# Side-chain swaps in a minibinder against a DUF3240 protein

The starting design is a 73-residue helical minibinder that meets its target, a DUF3240 domain-containing protein, in two places. Its first and third helices lean against a target helix, while a loop runs along a target strand.

Target: MSNDKKYDAMLTLAIPVSLEEDVLDFLLLRPAWAGGFSVVDAQGMGRGASLQSTMEKVQGRSRRKLVLIAGVQADLRGLLDELAGEIRNPDVAYWMAPLLDFGRLA

Starting design: SNLTAPEVFHVLKNDPNATKEEYRRFIADTERLLAEAKADAAARGLSDRGFFWTPASTYRHLIKRGKKQLAAL

Computed backbone of the complex, before any changes:
Amino acid sequence: MSNDKKYDAMLTLAIPVSLEEDVLDFLLLRPAWAGGFSVVDAQGMGRGASLQSTMEKVQGRSRRKLVLIAGVQADLRGLLDELAGEIRNPDVAYWMAPLLDFGRLA
Amino acid sequence: SNLTAPEVFHVLKNDPNATKEEYRRFIADTERLLAEAKADAAARGLSDRGFFWTPASTYRHLIKRGKKQLAAL
């Protein structure tokens, strides 16, 4: 049996747009732990310090990226621990959820 | 020579003596890798873009990052 890894968790990072390059650089160095991820545009409510444009300050919303990372739970926890050590930013939020199944239809 | 494109970029980004020529070479090499990834996707009838990242997505990101670092030198 060649590869029996089953992705059983998803780690989502909610990051300010300004951190996207650093977070992607970090993930691309760790393909064994972060072998499958997507980046999605999003908006979220933040404090005044998180609101950077005049439009954001008027609307009370900030631009975010959601980084959705499928993987093995232990690997994703290790990834998160290393990320916290390299990018110490209180505006980065995360959550981890179980995946019942993961795969490619083809 | 055995480093992946993300690893080469990491070395260059953290090398205070990295030169414009080293970044130009990295960019050219990574553009070649992008062309190969696009050709492979096309040969399989697949998009080189998708909801999850693809090999092409990695190389596009690194080319953009390399050009940004080159411009800052």
């Amino acid at each position: 049996m060649s590869n029996d890894k089953k992705y059983d968790a998803m780690l989502t990072l909610a990051i300010p747009v300004s951190l996207e390059e650093d977070v992607l650089d970090f993930l691309l160095l760790r393909p064994a732990w972060a072998g499958g991820f997507s980046v999605v545009d999003a908006q979220g409510m933040g404090r005044g310090a998180s609101l950077q444009s005049t439009m954001e300050k008027v609307q009370g919303r900030s631009r975010r990226k959601l980084v959705l990372i499928a993987g093995v739970q232990a690997d994703l926890r290790g990834l998160l621990d290393e990320l916290a050590g390299e990018i110490r930013n209180p505006d980065v939020a995360y959550w981890m959820a179980p995946l019942l199944d993961f795969g490619r239809l083809a | 020579s055995n480093l992946t494109a993300p690893e080469v970029f990491h070395v260059l980004k953290n090398d205070p003596n990295a030169t414009k020529e080293e970044y130009r070479r990295f960019i050219a090499d990574t553009e070649r890798l992008l062309a190969e990834a696009k050709a492979d996707a096309a040969a399989r009838g697949l998009s080189d873009r998708g909801f999850f990242w693809t090999p092409a997505s990695t190389y596009r990101h690194l080319i953009k990052r390399g050009k940004k670092q080159l411009a800052a030198l």

Nothing here was measured in a lab: the structures are predicted, and each effect is judged from the computed interface.

The binder's loop presents Phe51, Phe52 and Trp53, with hydrogen bonds involving the backbone tying it to target Phe37 and Ser38. At the target helix, binder Pro6, Thr58 and His61 gather around Leu28, and binder His10 rests on Leu29. The same helix carries the acidic Glu21 and Asp25, which are met by binder Lys13, Arg65 and Lys68. Each mutant is made from, and compared with, the best design so far, the incumbent.

## F52L

F52L is computed to be essentially neutral, so the starting design stays. Leucine keeps the phenylalanine's contacts with target Phe37 and Phe102 but gives up Gly36 and the backbone hydrogen bond to Ser38. An aliphatic side chain can apparently do about as much here as the phenyl ring.

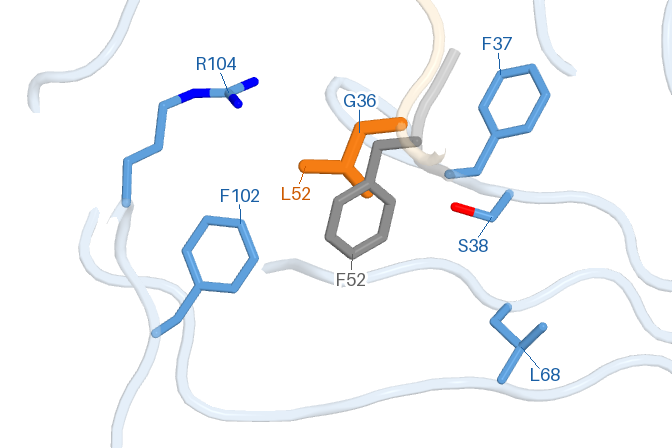
F52L, with the old side chain gray, the new one orange, and target Gly36, Phe37, Ser38, Leu68, Phe102 and Arg104 blue. Dashes in these pictures mark polar contacts in a single prediction; the text goes by what most predictions agree on, which may be fewer bonds.

## P6I/E7D/R65V

For P6I/E7D/R65V, the predicted effect is strongly negative. In the incumbent, binder Pro6 sits on target Leu28, Glu7 grazes Leu29, and Arg65 pairs with Glu21 and Asp25. The mutant cannot be placed reliably. Valine has no charge to offer those acids, a plausible cause, although the helix 1 swaps may contribute.

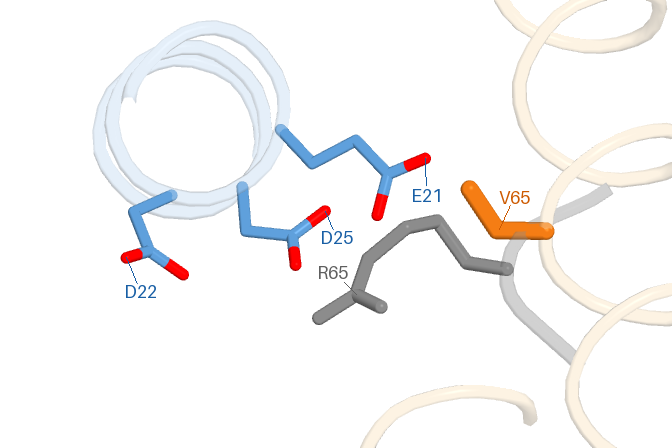
R65V beside target Glu21, Asp22 and Asp25.

## P6V/H61V

P6V/H61V is computed to be highly unfavorable. Both original residues touch target Leu28, and His61 also covers target Leu24 and hydrogen-bonds to Asp25. Valine is shorter than histidine and cannot make that bond, but with no dependable model of the complex, the blame cannot be divided.

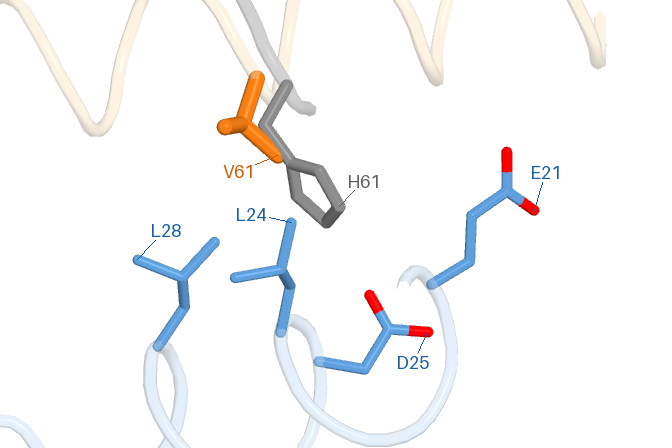
H61V with target Glu21, Leu24, Asp25 and Leu28.

## F52T/H61R

The predicted effect of F52T/H61R is negative. Threonine offers much less nonpolar surface to target Phe37 and Phe102, while arginine replaces a compact ring over Leu24 and Leu28 with a long charged chain. Both parts of the interface change at once, and how the mutant sits is uncertain.

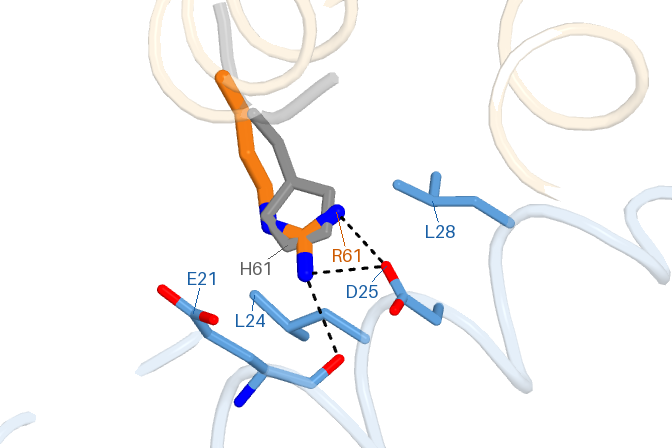
H61R near target Glu21, Leu24, Asp25 and Leu28.

## F52W

F52W is computed to be favorable and becomes the incumbent. Tryptophan retains target Gly36, Phe37 and Phe102, lies against Ser38 in place of the earlier backbone hydrogen bond, and reaches Ala70. The broader indole probably covers this largely nonpolar patch of the sheet more fully.

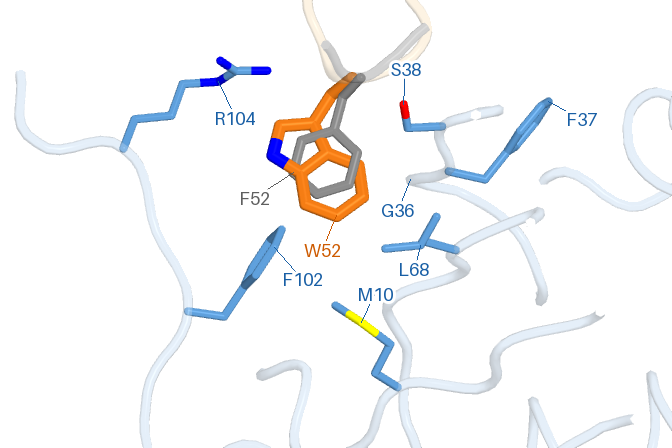
F52W among target Met10, Gly36, Phe37, Ser38, Leu68, Phe102 and Arg104.

## F51Y/H61N/R65K

With F51Y/H61N/R65K, the predicted effect is large and negative. Tyrosine adds a hydroxyl to the ring that lay on target Ser38 and Val40, asparagine removes the ring over Leu24 and Leu28, and lysine alters the group facing Glu21 and Asp25. Each swap looks mild, yet together they leave no trustworthy binding arrangement.

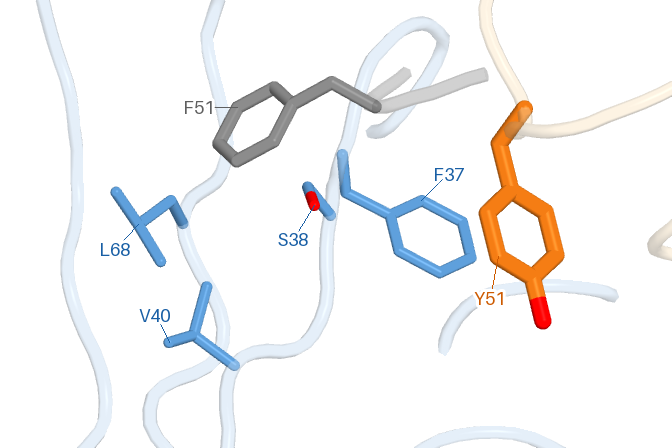
F51Y, laid onto the earlier design's pose, with target Phe37, Ser38, Val40 and Leu68.

## F51H/R65L/K68R

F51H/R65L/K68R is computed to be very unfavorable. Binder position 68 stays positive, as its pairing with target Glu21 would require, but leucine at 65 cannot form salt bridges, and histidine makes the ring beside target Val40 more polar. These are chemical inferences, since the mutant's placement is unresolved.

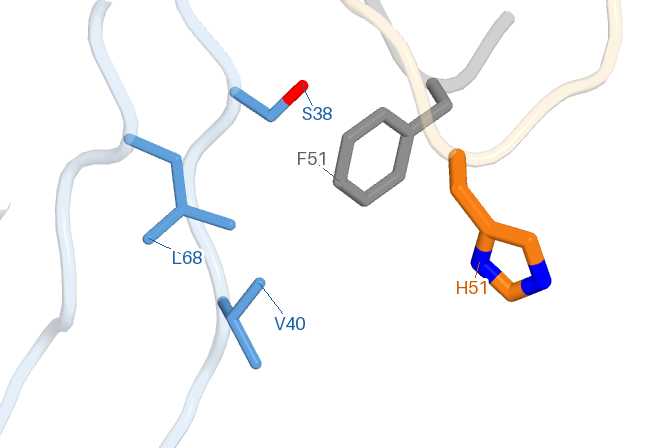
F51H beside target Ser38, Val40 and Leu68.

## W52I

W52I has a negative predicted effect. Where tryptophan spans target Gly36, Phe37, Ser38, Ala70 and Phe102, isoleucine reaches only Gly36. The smaller, beta-branched side chain seems unable to stretch across the patch, so hydrophobicity alone does not replace the indole.

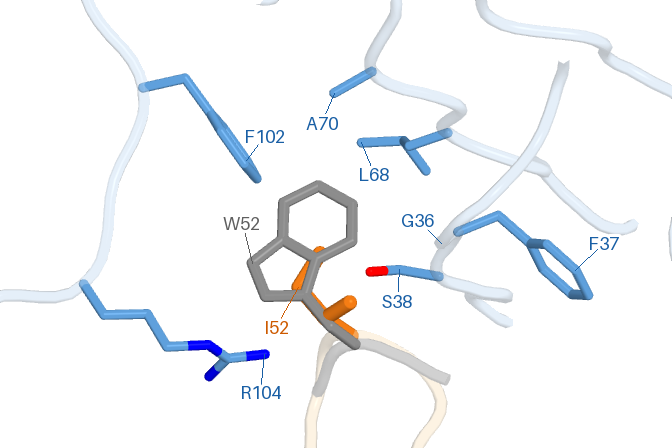
W52I with target Gly36, Phe37, Ser38, Leu68, Ala70, Phe102 and Arg104.

## E7Q/D29E/T30S

For E7Q/D29E/T30S the predicted effect is positive, and all three swaps are carried forward. Binder residue 7 only brushes target Leu29 before and after, and binder positions 29 and 30, in helix 2, make no persistent contact. The contacts do not explain the gain. Removing a negative charge near an acidic target helix might help, as might glutamate's greater helix propensity compared with aspartate.

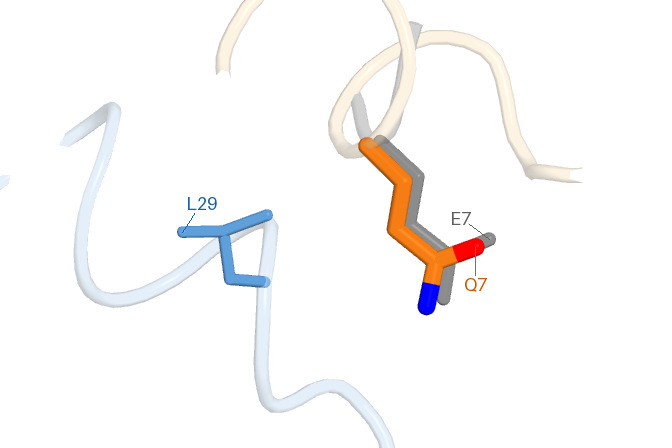
E7Q next to target Leu29.

## Q7M/F51Y/R65E

Q7M/F51Y/R65E is computed to be sharply unfavorable. No convincing complex emerges. Glutamate at binder position 65 would face target Glu21 and Asp25 with like charge, which makes repulsion the natural suspect, though the tyrosine near target Val40 and the peripheral methionine are not cleared.

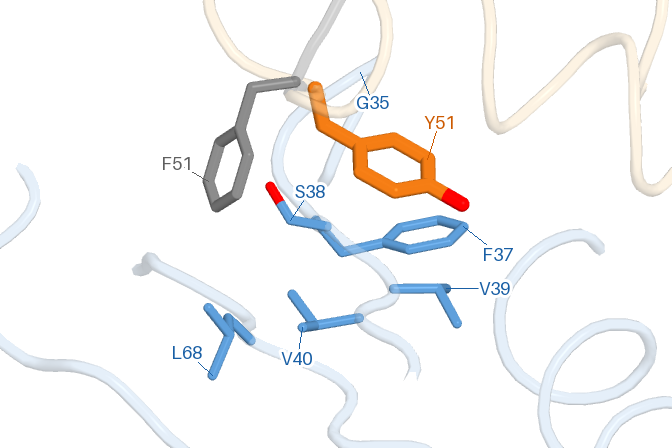
F51Y with target Gly35, Phe37, Ser38, Val39, Val40 and Leu68.

## Q7I/F51W

The pair Q7I/F51W has a negative predicted effect. Isoleucine skims target Leu29 just as glutamine does. Binder Trp51 keeps the backbone hydrogen bond and packing with target Ser38 but loses Val40. Elsewhere, binder Trp53 leaves target Leu24, while binder Leu3 picks up Leu29 and Pro31. The binder may be shifting to accommodate the bulkier ring.

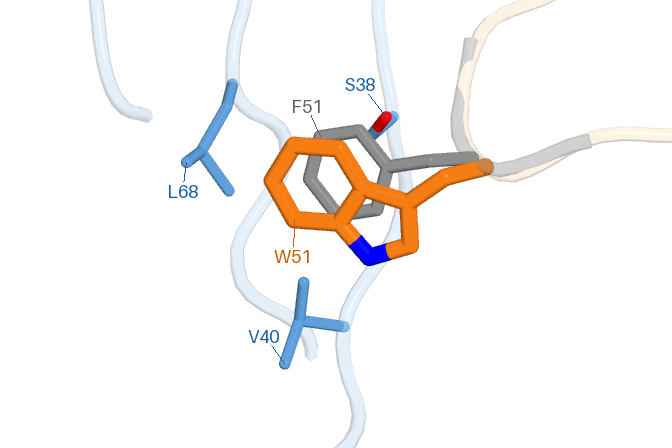
F51W near target Ser38, Val40 and Leu68.

## W52F

The reversion W52F is computed to be unfavorable. In this incumbent, tryptophan touches target Gly36, Phe37, Ser38 and Phe102, whereas phenylalanine holds only Gly36 and Phe102. As a lone swap, it supports the idea that the larger ring earns its place through coverage.

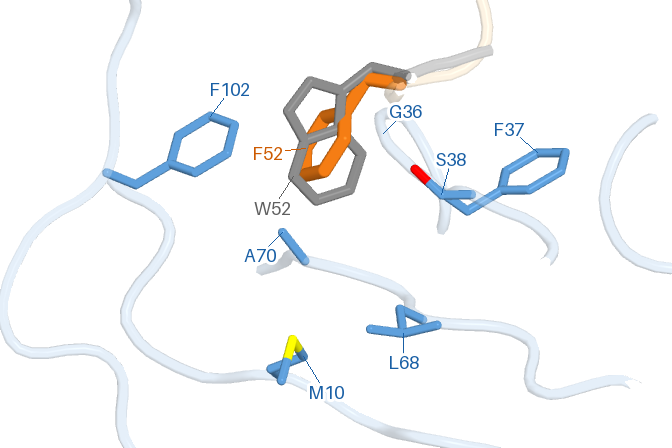
W52F among target Met10, Gly36, Phe37, Ser38, Leu68, Ala70 and Phe102.

## E29T/S30T/W52F

For E29T/S30T/W52F, the predicted effect is strongly negative. Binder residue 52 loses target Ser38, and neighboring Phe51 comes off target Val40. The threonines stay clear of the target, yet the result is poorer than with W52F alone. Adjacent beta-branched residues may weaken helix 2.

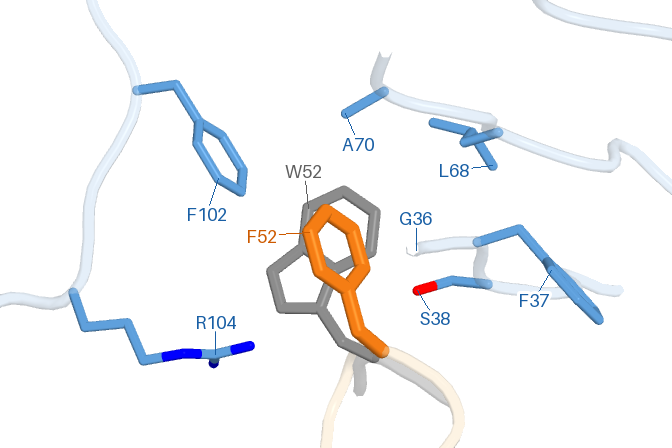
W52F with target Gly36, Phe37, Ser38, Leu68, Ala70, Phe102 and Arg104.

## P6I/F51S/R65N

P6I/F51S/R65N is computed to be unfavorable by a wide margin. Binder Ile6 adds target Asp25 and Leu29 to proline's contact with Leu28. However, Ser51 retains only the backbone hydrogen bond to target Ser38, Trp52 slips off that serine, and Asn65 touches target Glu21 without any salt bridge. The extra packing from helix 1 evidently does not make up for these losses.

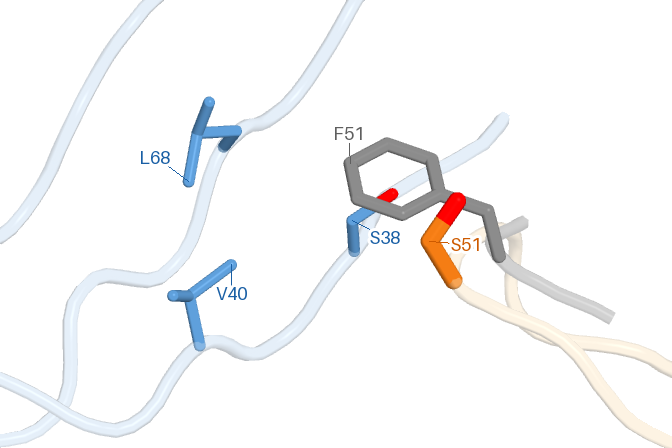
F51S beside target Ser38, Val40 and Leu68.

## E29D/W52F

A large negative effect is predicted for E29D/W52F. Phenylalanine loses target Phe37 and Ser38, exactly as it does alone, and binder Asp29 has no lasting contact. The additional penalty therefore points to position 29, perhaps because aspartate, like threonine, supports a helix less well than glutamate.

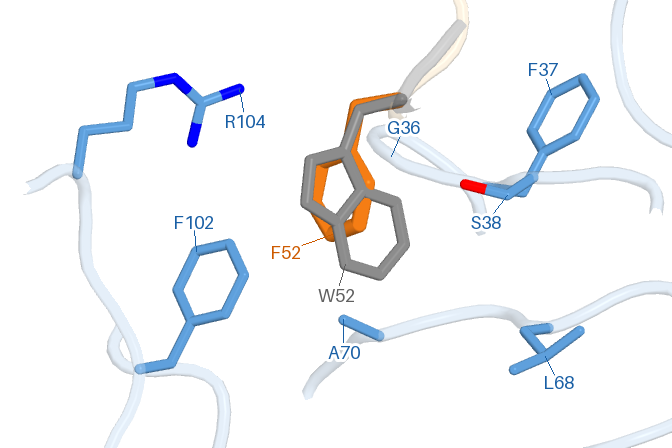
W52F near target Gly36, Phe37, Ser38, Leu68, Ala70, Phe102 and Arg104.

## E31K/S57D

E31K/S57D is computed to be favorable, and this mutant takes over as the incumbent. Neither binder position 31, in helix 2, nor 57, in helix 3, engages the target consistently before or after. The contacts offer no explanation, although altered charge interactions within the binder could steady its fold.

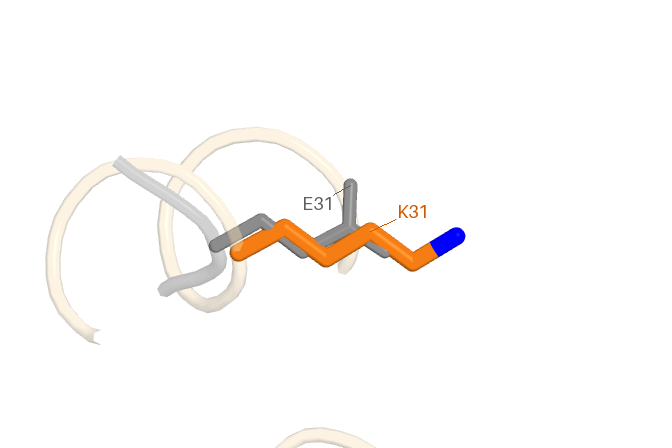
E31K, with no target residue close enough to be drawn.

## P6E/F51L/R65L

The predicted effect of P6E/F51L/R65L is severely negative. The swaps put an acid where proline met target Leu28, remove the ring over Ser38, and take away a positive partner of Glu21 and Asp25. Any of these could matter, and the modelled complex is too uncertain to say which.

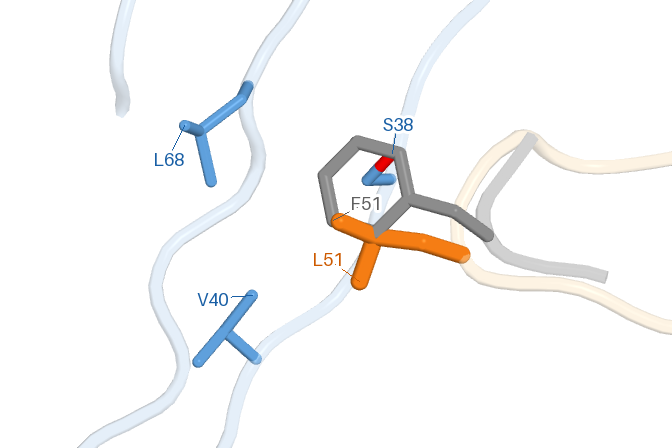
F51L with target Ser38, Val40 and Leu68.

## F51A/K64R/K68R

F51A/K64R/K68R is computed to be unfavorable. Alanine preserves the backbone hydrogen bond to target Ser38 but not the packing. Binder Arg64 stays out of the interface, and Arg68 maintains the salt bridge to target Glu21. New contacts form from binder Trp53, His61 and Arg65 to target Val39, Glu21 and Asp22, respectively. They do not rescue the mutant, whose likeliest weakness is the missing phenyl ring.

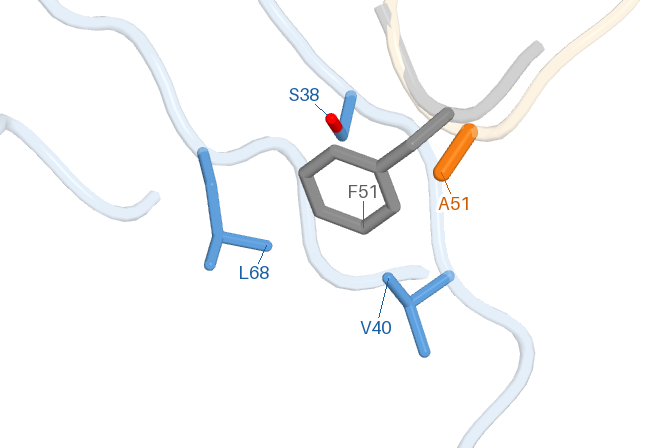
F51A near target Ser38, Val40 and Leu68.

## R65K

On its own, R65K has a negative predicted effect. Lysine still forms salt bridges with target Glu21 and Asp25, but it lies against Asp25 instead of Glu21, and binder Lys68 loses its own bridge to Glu21. Charge seems to be only part of the job, with arginine's reach and flat guanidinium probably organizing the cluster better.

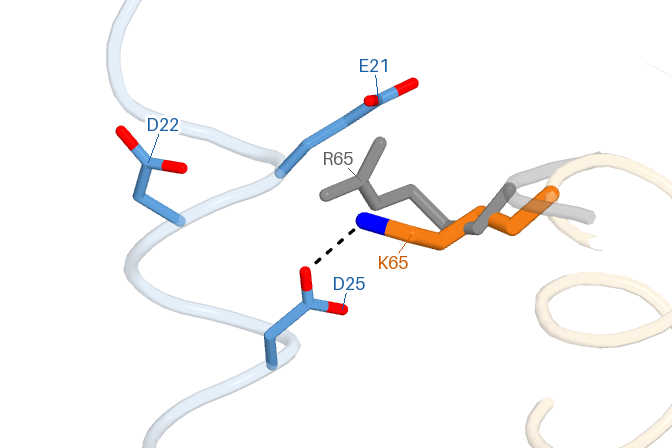
R65K beside target Glu21, Asp22 and Asp25.

## The final design: E7Q/D29E/T30S/E31K/F52W/S57D

The best design is the incumbent produced by E31K/S57D. Relative to the start, the predicted effect of its six swaps is strongly positive, and its interface is modelled with confidence.

Final design: SNLTAPQVFHVLKNDPNATKEEYRRFIAESKRLLAEAKADAAARGLSDRGFWWTPADTYRHLIKRGKKQLAAL

Of the changed residues, only Trp52 lies squarely in the interface. Here it touches target Gly36, Phe37 and Phe102, the same residues the original phenylalanine covered, so fuller coverage remains an inference.

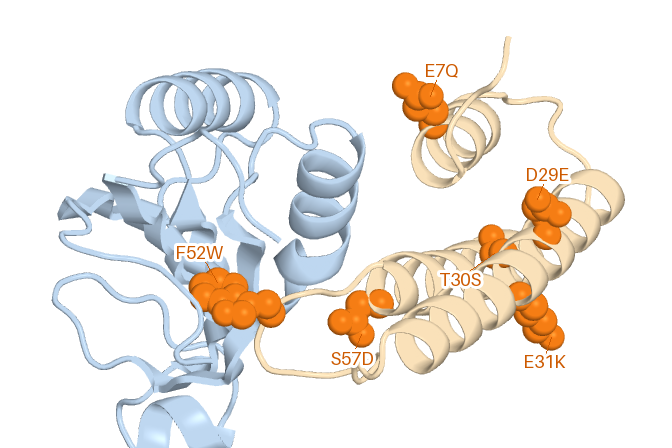
The whole final complex, with the target pale blue, the binder pale orange, and side chains that differ from the start as orange spheres.

## What this target wants from a binder

Along the target strand, the predictions favor an aromatic loop anchored by backbone hydrogen bonds to Phe37 and Ser38. Binder position 52 does best with tryptophan, which outperforms phenylalanine and isoleucine directly. Binder Trp53, never varied, links target Phe37 to Leu24 and Leu28. Phenylalanine is the safest choice at 51, although every alternative there came with other swaps.

Along the target helix, the predictions favor snug packing on the leucines, supplied by binder Pro6, His10, Thr58 and His61, and positive charge facing Glu21 and Asp25, supplied by binder Lys13, Arg65 and Lys68. The evidence is clearest for arginine at 65, where even lysine falls short. His61 suits its mixed surroundings by combining a ring with a hydrogen bond to target Asp25, though it was never changed alone.

Residues outside the interface also count, with glutamate at binder position 29 and the Lys31/Asp57 combination favored for reasons the contacts do not reveal. The predictions argue against neutralizing or reversing the charge at 65, shrinking Trp52, and replacing Phe51 or His61, even with something chemically similar.